# A small binder against a fungal glycoside hydrolase domain

A phenylalanine sits in a loop of the target, just beyond the end of a β-strand, and the starting binder gathers a strand, a loop and a helix around its ring. The target is a glycoside hydrolase family 5 domain-containing protein from Agaricales, and the binder is a 68-residue miniprotein. Nothing here has been tested at the bench: the structures and all effects on binding are a model's predictions.

Target sequence: MSTSFMDMTWQYNNPSNPADAKIGPQTYDNHLYYSFGGVTDPNEEAYMTHICNLDRIEKAGALRNTPLWFGEWSLATQFGASDEFLHKWADAQKLAYSKSAGWIFWNFKIELSSRSGNTARQWSYMEGIRRGYFTKDPSKLNNPRVCDPYIRK

Starting binder: GEEEAERELIRIMRESLREARRRGKFIFIMLDPSDTPREALAKAREARRVLPGAFILPGNPRILRRLQ

Backbone model:
Amino acid sequence: MSTSFMDMTWQYNNPSNPADAKIGPQTYDNHLYYSFGGVTDPNEEAYMTHICNLDRIEKAGALRNTPLWFGEWSLATQFGASDEFLHKWADAQKLAYSKSAGWIFWNFKIELSSRSGNTARQWSYMEGIRRGYFTKDPSKLNNPRVCDPYIRK
Amino acid sequence: GEEEAERELIRIMRESLREARRRGKFIFIMLDPSDTPREALAKAREARRVLPGAFILPGNPRILRRLQ
Repeated sequence: MSTSFMDMTWQYNNPSNPADAKIGPQTYDNHLYYSFGGVTDPNEEAYMTHICNLDRIEKAGALRNTPLWFGEWSLATQFGASDEFLHKWADAQKLAYSKSAGWIFWNFKIELSSRSGNTARQWSYMEGIRRGYFTKDPSKLNNPRVCDPYIRK
Repeated sequence: GEEEAERELIRIMRESLREARRRGKFIFIMLDPSDTPREALAKAREARRVLPGAFILPGNPRILRRLQ
């Protein structure tokens, strides 16, 4: 569970903020950034294994903390990521988050000069389109079976 | 100017929120909160051209408060 429901007020569709309650659906918001640490080990295999076996939606349902929503995410990593990995990473995250009420990608476009250690490949949706990590339809994946090798039985 | 751009941006965003409610699924892409209304409007128009299924959020809390 992200800190947005415990420690931080998120400005958009945050049910704990009465002004936001008028704007849209009431949801439990999860900001999941693997690059900030504390989620899993900082390597490609660990990232794919963790996201492909993400159980936050099921756990939220069991606690009646529904509907769940992923209100911030990006393609950022704690390691240098190849284009090949970012293709998988984009699909795997969308596959996982699509099981929820929805998601908000951070950010549409960024100025590269403002980013230390990260690139437009990981923080700009439009660069993800140009690189082919994202399809033109944001609800679609390049490979809907991307998680099959990583699923625990 | 900026006032007209902000009004148009709010109109586009209200349309996006109505569509998201109809679909029952919220898929959005965040704009930089520091964008001016004119910059945000330009990005929202670009997204409508190149990502016809995408909805945009401006990030600026003042602008978001003006949404219905």

That phenylalanine is the target's Phe108, contacted at the outset by the binder's Ile29, Leu31, Lys43, Glu46 and Ala47. Binder residues 26 to 30 run along target residues 101 to 108, with backbone hydrogen bonds between the chains. Further along the binder's second helix and the loop after it, Val50 and Leu51 reach a target helix carrying Tyr125, Met126 and Ile129. Each variant is made from the running best and compared with it.

## The loops flanking the binder's first strand

The first variant puts tyrosine in place of the binder's Phe26, histidine in place of Lys43 and arginine in place of Leu64. It is predicted to be neutral, and the starting design remains the running best. Tyr26 makes the same hydrogen bonds to the target's Ala101 and Trp103, which run through the backbone and need no particular side chain. His43 keeps the contact with the target's Phe108 and adds Lys109, while position 64 has no lasting hold on the target with either residue.

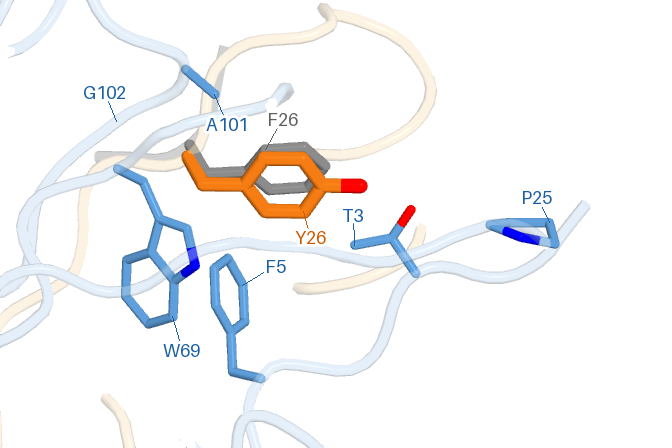
Tyrosine in place of binder Phe26 near target Phe5, Trp69 and Ala101, with the old side chain gray, the new one orange and target residues blue. Here and below, any dashes link polar atoms that lie close in one sampled model; some don't hold up in repeat predictions, and the text doesn't count them.

With glutamate in place of the binder's Leu31, predicted binding is essentially unchanged, and the change is not kept. Leucine lies against the target's Phe108, whereas glutamate only grazes Asn107. This particular hydrophobic contact seems dispensable, perhaps because other binder residues still surround the ring.

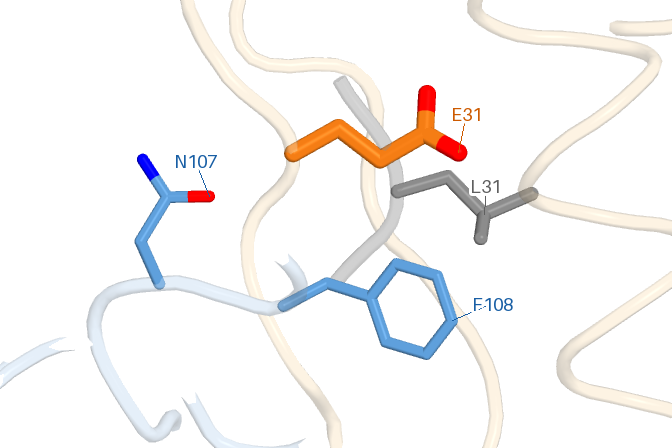
Glutamate in place of binder Leu31, beside target Asn107 and Phe108.

Tyrosine in place of the same Leu31 is predicted to bind worse, so leucine stays. Both residues contact the target's Phe108, and the contacts alone do not explain the difference. Since glutamate is tolerated, one reasonable inference is that this loop position minds a bulky, rigid ring more than it minds polarity.

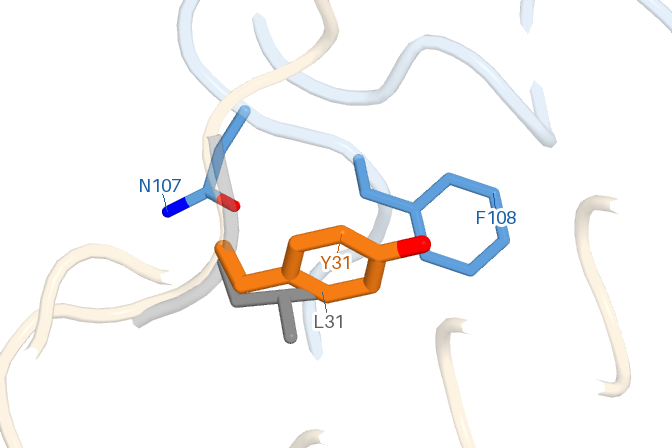
Tyrosine in place of binder Leu31, with target Asn107 and Phe108.

Asparagine in place of the binder's Asp32, alanine in place of Leu57 and arginine in place of Leu64 together leave predicted binding about where it was. None is carried forward from this variant. Asn32 brushes the target's Asn107 as lightly as aspartate does, and Arg64 again finds no stable partner. Ala57, on the binder's second strand, still reaches the target's Ile104, so a methyl group appears sufficient there.

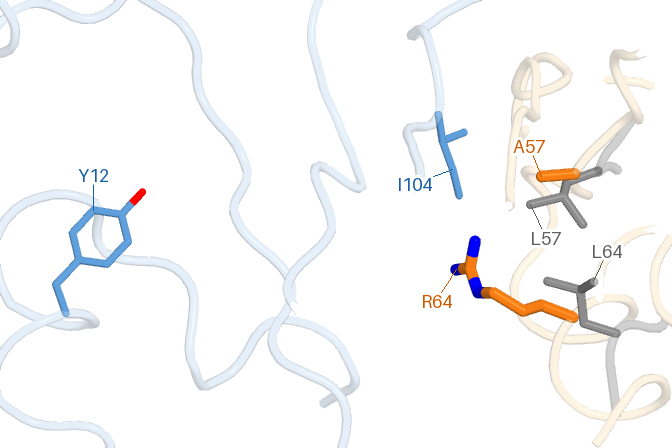
Alanine in place of binder Leu57 and arginine in place of Leu64, with target Tyr12 and Ile104.

## The strand pairing and its surroundings

A variant with arginine in place of the binder's Phe28, methionine in place of Glu46 and histidine in place of Pro61 is strongly disfavored by the calculation and is dropped. The model can no longer place the binder with confidence. In the running best, Phe28 hydrogen-bonds through its backbone to the target's Trp103 and Phe105 and rests its ring on Ile104. Glu46 touches the target's Phe108 and forms a salt bridge with Lys109, while Pro61 makes no consistent contact. Burying a charge at position 28 or losing the salt bridge could each be costly, but the three changes cannot be separated.

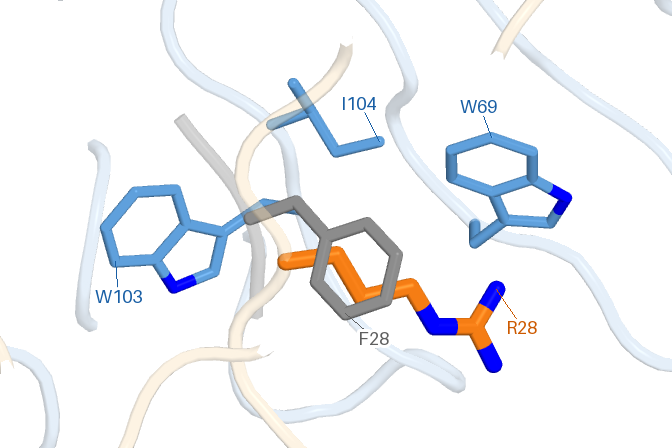
Arginine in place of binder Phe28, near target Trp69, Trp103 and Ile104.

Glutamate in place of Gln68, the binder's C-terminal residue, is predicted to be neutral and is not retained. Neither side chain settles against the target, so the added charge has no obvious partner.

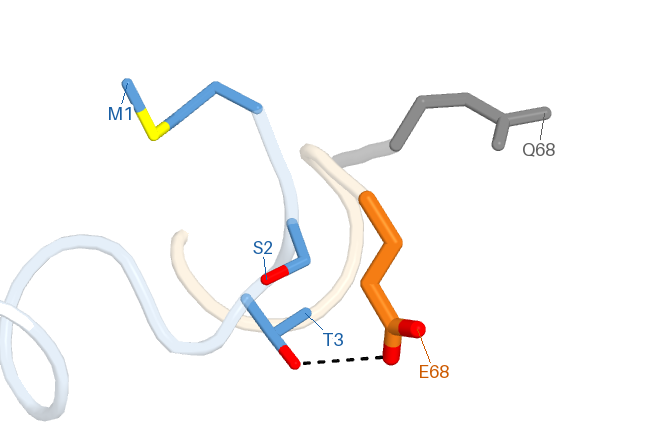
Glutamate in place of binder Gln68, with target Met1, Ser2 and Thr3.

Combining tyrosine in place of the binder's Phe26, asparagine in place of Asp32 and arginine in place of Leu64 is predicted to be beneficial, and this becomes the running best. Tyr26 preserves the backbone bonds to the target's Ala101 and Trp103, and Arg64 remains without a steady contact. Position 32 goes from a glancing touch to a backbone hydrogen bond with the target's Asn107, which may extend the pairing between the chains. Each change has already appeared in a neutral variant, however, so the gain can be assigned only to the combination.

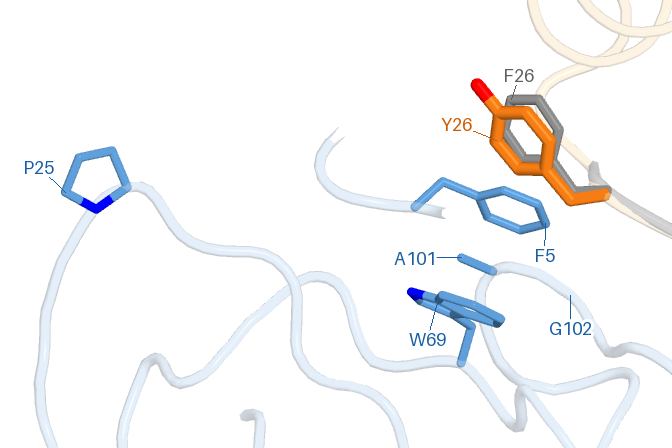
Tyrosine in place of binder Phe26, near target Phe5, Trp69, Ala101 and Gly102.

## The binder's second helix and the strand beside it

Glutamate in place of the binder's Arg49 is expected neither to help nor to hurt, and arginine stays. This helix position holds no contact with the target in either form, which probably explains why a charge reversal passes unnoticed. The nearby Leu51 loses its contact with the target's Met126 without evident cost.

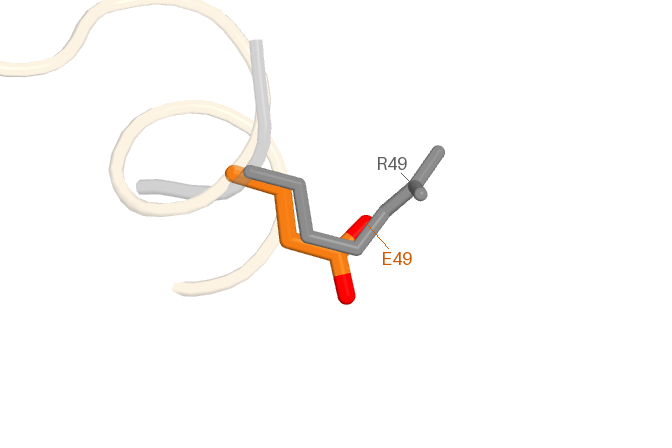
Glutamate in place of binder Arg49, with no target residue close enough to be drawn.

Alanine in place of the binder's Ile29 is predicted to be severely deleterious and is rejected. Isoleucine projects from the first strand onto both Phe108 and Tyr125 of the target; with alanine, no reliable binding mode emerges. Trimming the side chain probably leaves a cavity between those aromatic rings, and it may also weaken the strand, since β-branched residues suit that conformation.

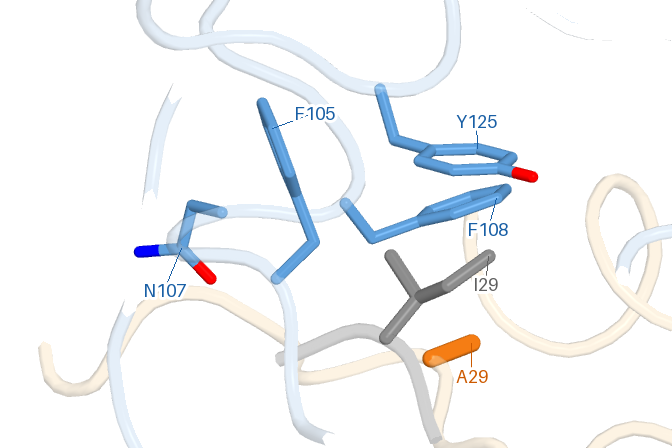
Alanine in place of binder Ile29, among target Phe105, Phe108 and Tyr125.

Predicted binding hardly moves with leucine in place of the binder's Phe28, so the running best keeps phenylalanine. In this background the ring touches the target's Phe5 as well as Ile104. Leucine gives up Phe5 but retains Ile104 and the backbone bonds to Trp103 and Phe105. Set beside the arginine-containing variant, this suggests that the position suits a hydrophobic side chain, which need not be aromatic.

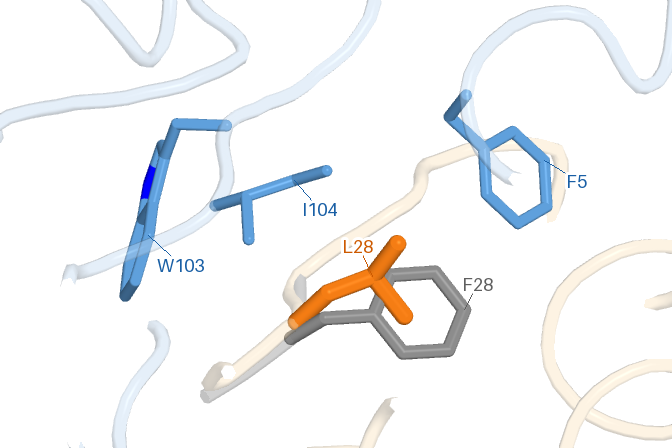
Leucine in place of binder Phe28, with target Phe5, Trp103 and Ile104.

Methionine in place of the binder's Lys43 is predicted to bind far worse and is discarded. Lysine lies along the target's Phe108, and methionine might seem a fair substitute for its aliphatic stem, yet the modelled complex loses any well-defined arrangement. The contacts do not say why. Because histidine was tolerated earlier, the position may need a polar group, as would suit a spot close to the target's Lys109 and Glu111.

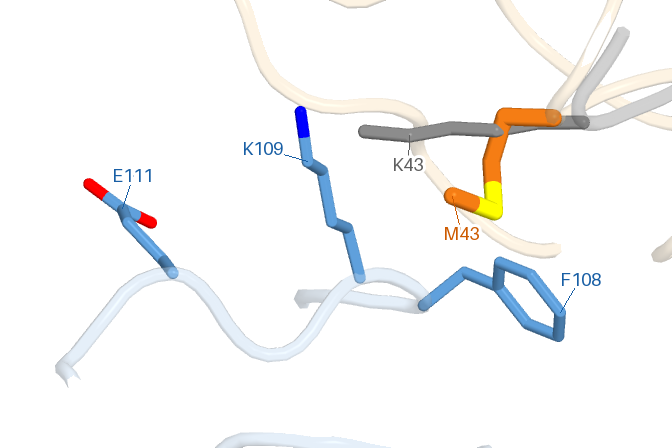
Methionine in place of binder Lys43, near target Phe108, Lys109 and Glu111.

The calculation favors a variant with glutamate in place of the binder's Arg23, histidine in place of Lys43 and alanine in place of Leu57, and all three enter the running best. His43 contacts both Phe108 and Lys109 of the target, Ala57 still meets Ile104, and position 23 has no steady contact before or after. The binder also shifts on the target. Its Ile29 gains the target's Trp103, while Lys25 loses hydrogen bonds to the backbone of Ser98 and Ser100, and Tyr26 loses its bond to Ala101. Better hydrophobic seating may outweigh those peripheral bonds, though no single change can be credited.

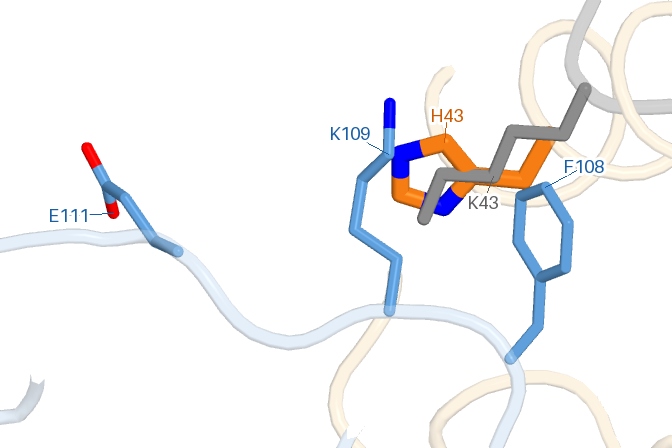
Histidine in place of binder Lys43, near target Phe108, Lys109 and Glu111.

## The binder's outlying positions and the strand's neighbors

Predicted binding is improved by leucine in place of Met13, in the binder's first helix, and the change is carried forward. Neither residue engages the target steadily, and the binder's Leu31 actually loses its contact with the target's Phe108. The interface therefore offers no explanation; leucine may pack better within the binder itself.

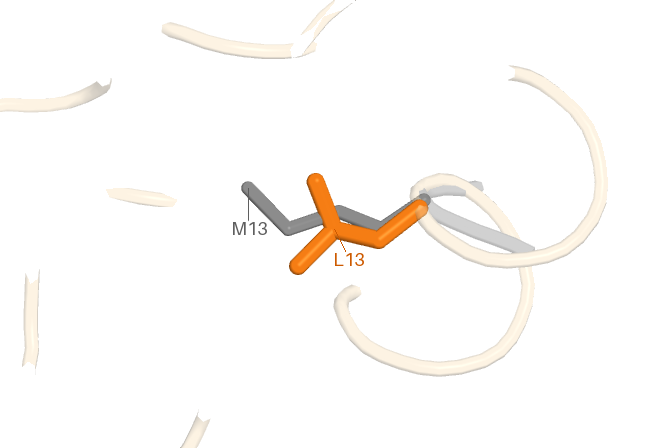
Leucine in place of binder Met13, with no target residue near enough to show.

Histidine in place of Phe55, on the binder's second strand, is expected to help and joins the running best. Neither ring has a stable contact with the target, so any effect is presumably indirect. The binder's His43 loses its contact with the target's Lys109 here, which suggests that this contact is not essential.

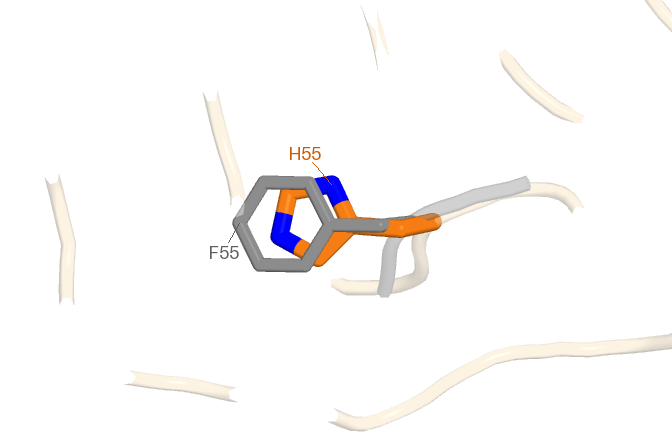
Histidine in place of binder Phe55, with no target residue within drawing range.

Alanine in place of the binder's Lys25 is predicted to be neutral, and lysine is retained. Having lost its hydrogen bonds when the binder shifted, Lys25 now only skims the target's Asp137 and Ser139. Alanine makes no lasting contact, but there is little left to lose.

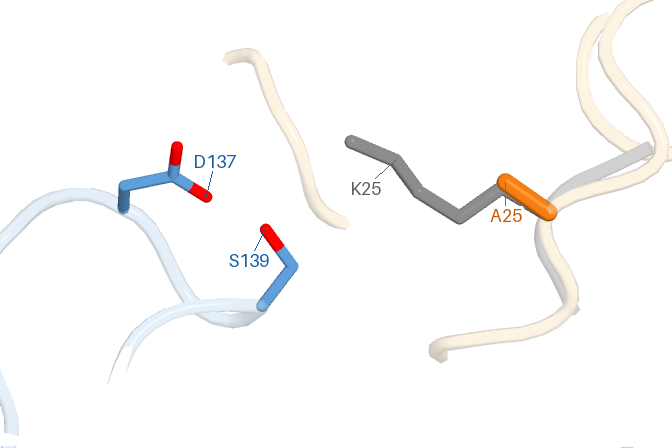
Alanine in place of binder Lys25, near target Asp137 and Ser139.

Tyrosine in place of the binder's Leu17, phenylalanine in place of Met30 and lysine in place of Ala57 are together expected to hurt badly, and the running best stands. Leu17 rests on the target's Phe5, a contact that tyrosine fails to keep. Phe30 preserves methionine's backbone bonds to the target's Phe105 and Phe108 and its packing with Glu72, Ile104 and Trp106, and it adds Asn107. Lys57 still touches the target's Ile104 but brings a charge to that hydrophobic spot. Elsewhere, the binder's Ile29 loses the target's Trp103, and Leu51 loses Met126. The larger side chains may be levering the binder out of its seat, but the responsible change is not isolated.

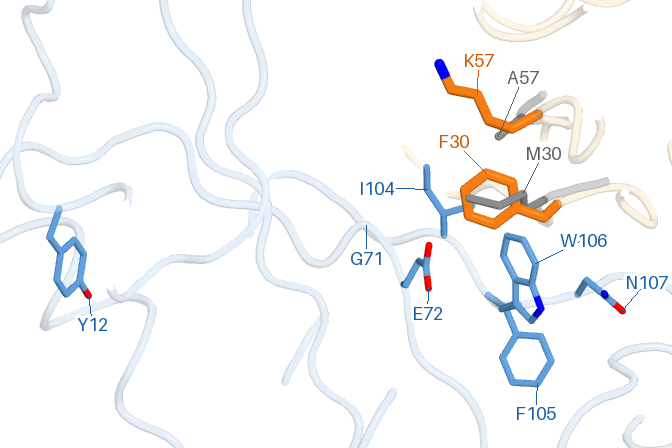
Phenylalanine in place of binder Met30 and lysine in place of Ala57, with target residues including Glu72, Ile104, Trp106 and Asn107.

## The complex as a whole

The best design carries Leu13, Glu23, Tyr26, Asn32, His43, His55, Ala57 and Arg64. It is predicted to bind far better than the starting design, and its interface is modelled with confidence.

Final binder: GEEEAERELIRILRESLREARREGKYIFIMLNPSDTPREALAHAREARRVLPGAHIAPGNPRIRRRLQ

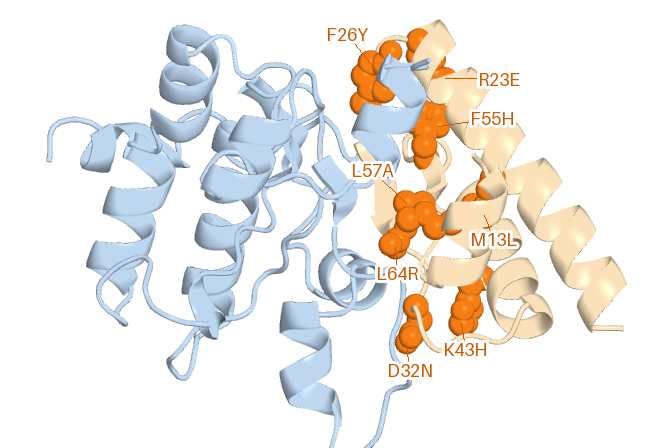
The whole final complex, with the target pale blue, the binder pale orange and the side chains that differ from the start as orange spheres.

## What this target wants

The predictions favor a binder strand that pairs through its backbone with the target's Trp103, Phe105 and Phe108 and presents hydrophobic side chains. The binder's Ile29 has the clearest case, filling the space among the target's Trp103, Phe108 and Tyr125. Position 28 accepts phenylalanine or leucine over the target's Ile104, Met30 covers Ile104 and Trp106, and alanine suffices at position 57.

Around the target's Phe108, the favored binder has histidine at position 43, where lysine also serves, with Ala47 and a Glu46 salt-bridged to the target's Lys109. The binder's Val50 and Leu51 provide nonpolar cover for the target helix around Met126, and Leu17 meets Phe5, although these were not varied singly. Binder positions 25, 49 and 68 tolerate the changes tried, while the predicted gains at 13 and 55 show that residues without direct contacts can matter.

The calculations argue against shrinking the binder's Ile29 to alanine, placing methionine at 43 or placing tyrosine at 31. With less certainty, since the changes came in groups, they also discourage positive charge at 28 or 57, loss of the glutamate at 46, and aromatic bulk at 17 or 30.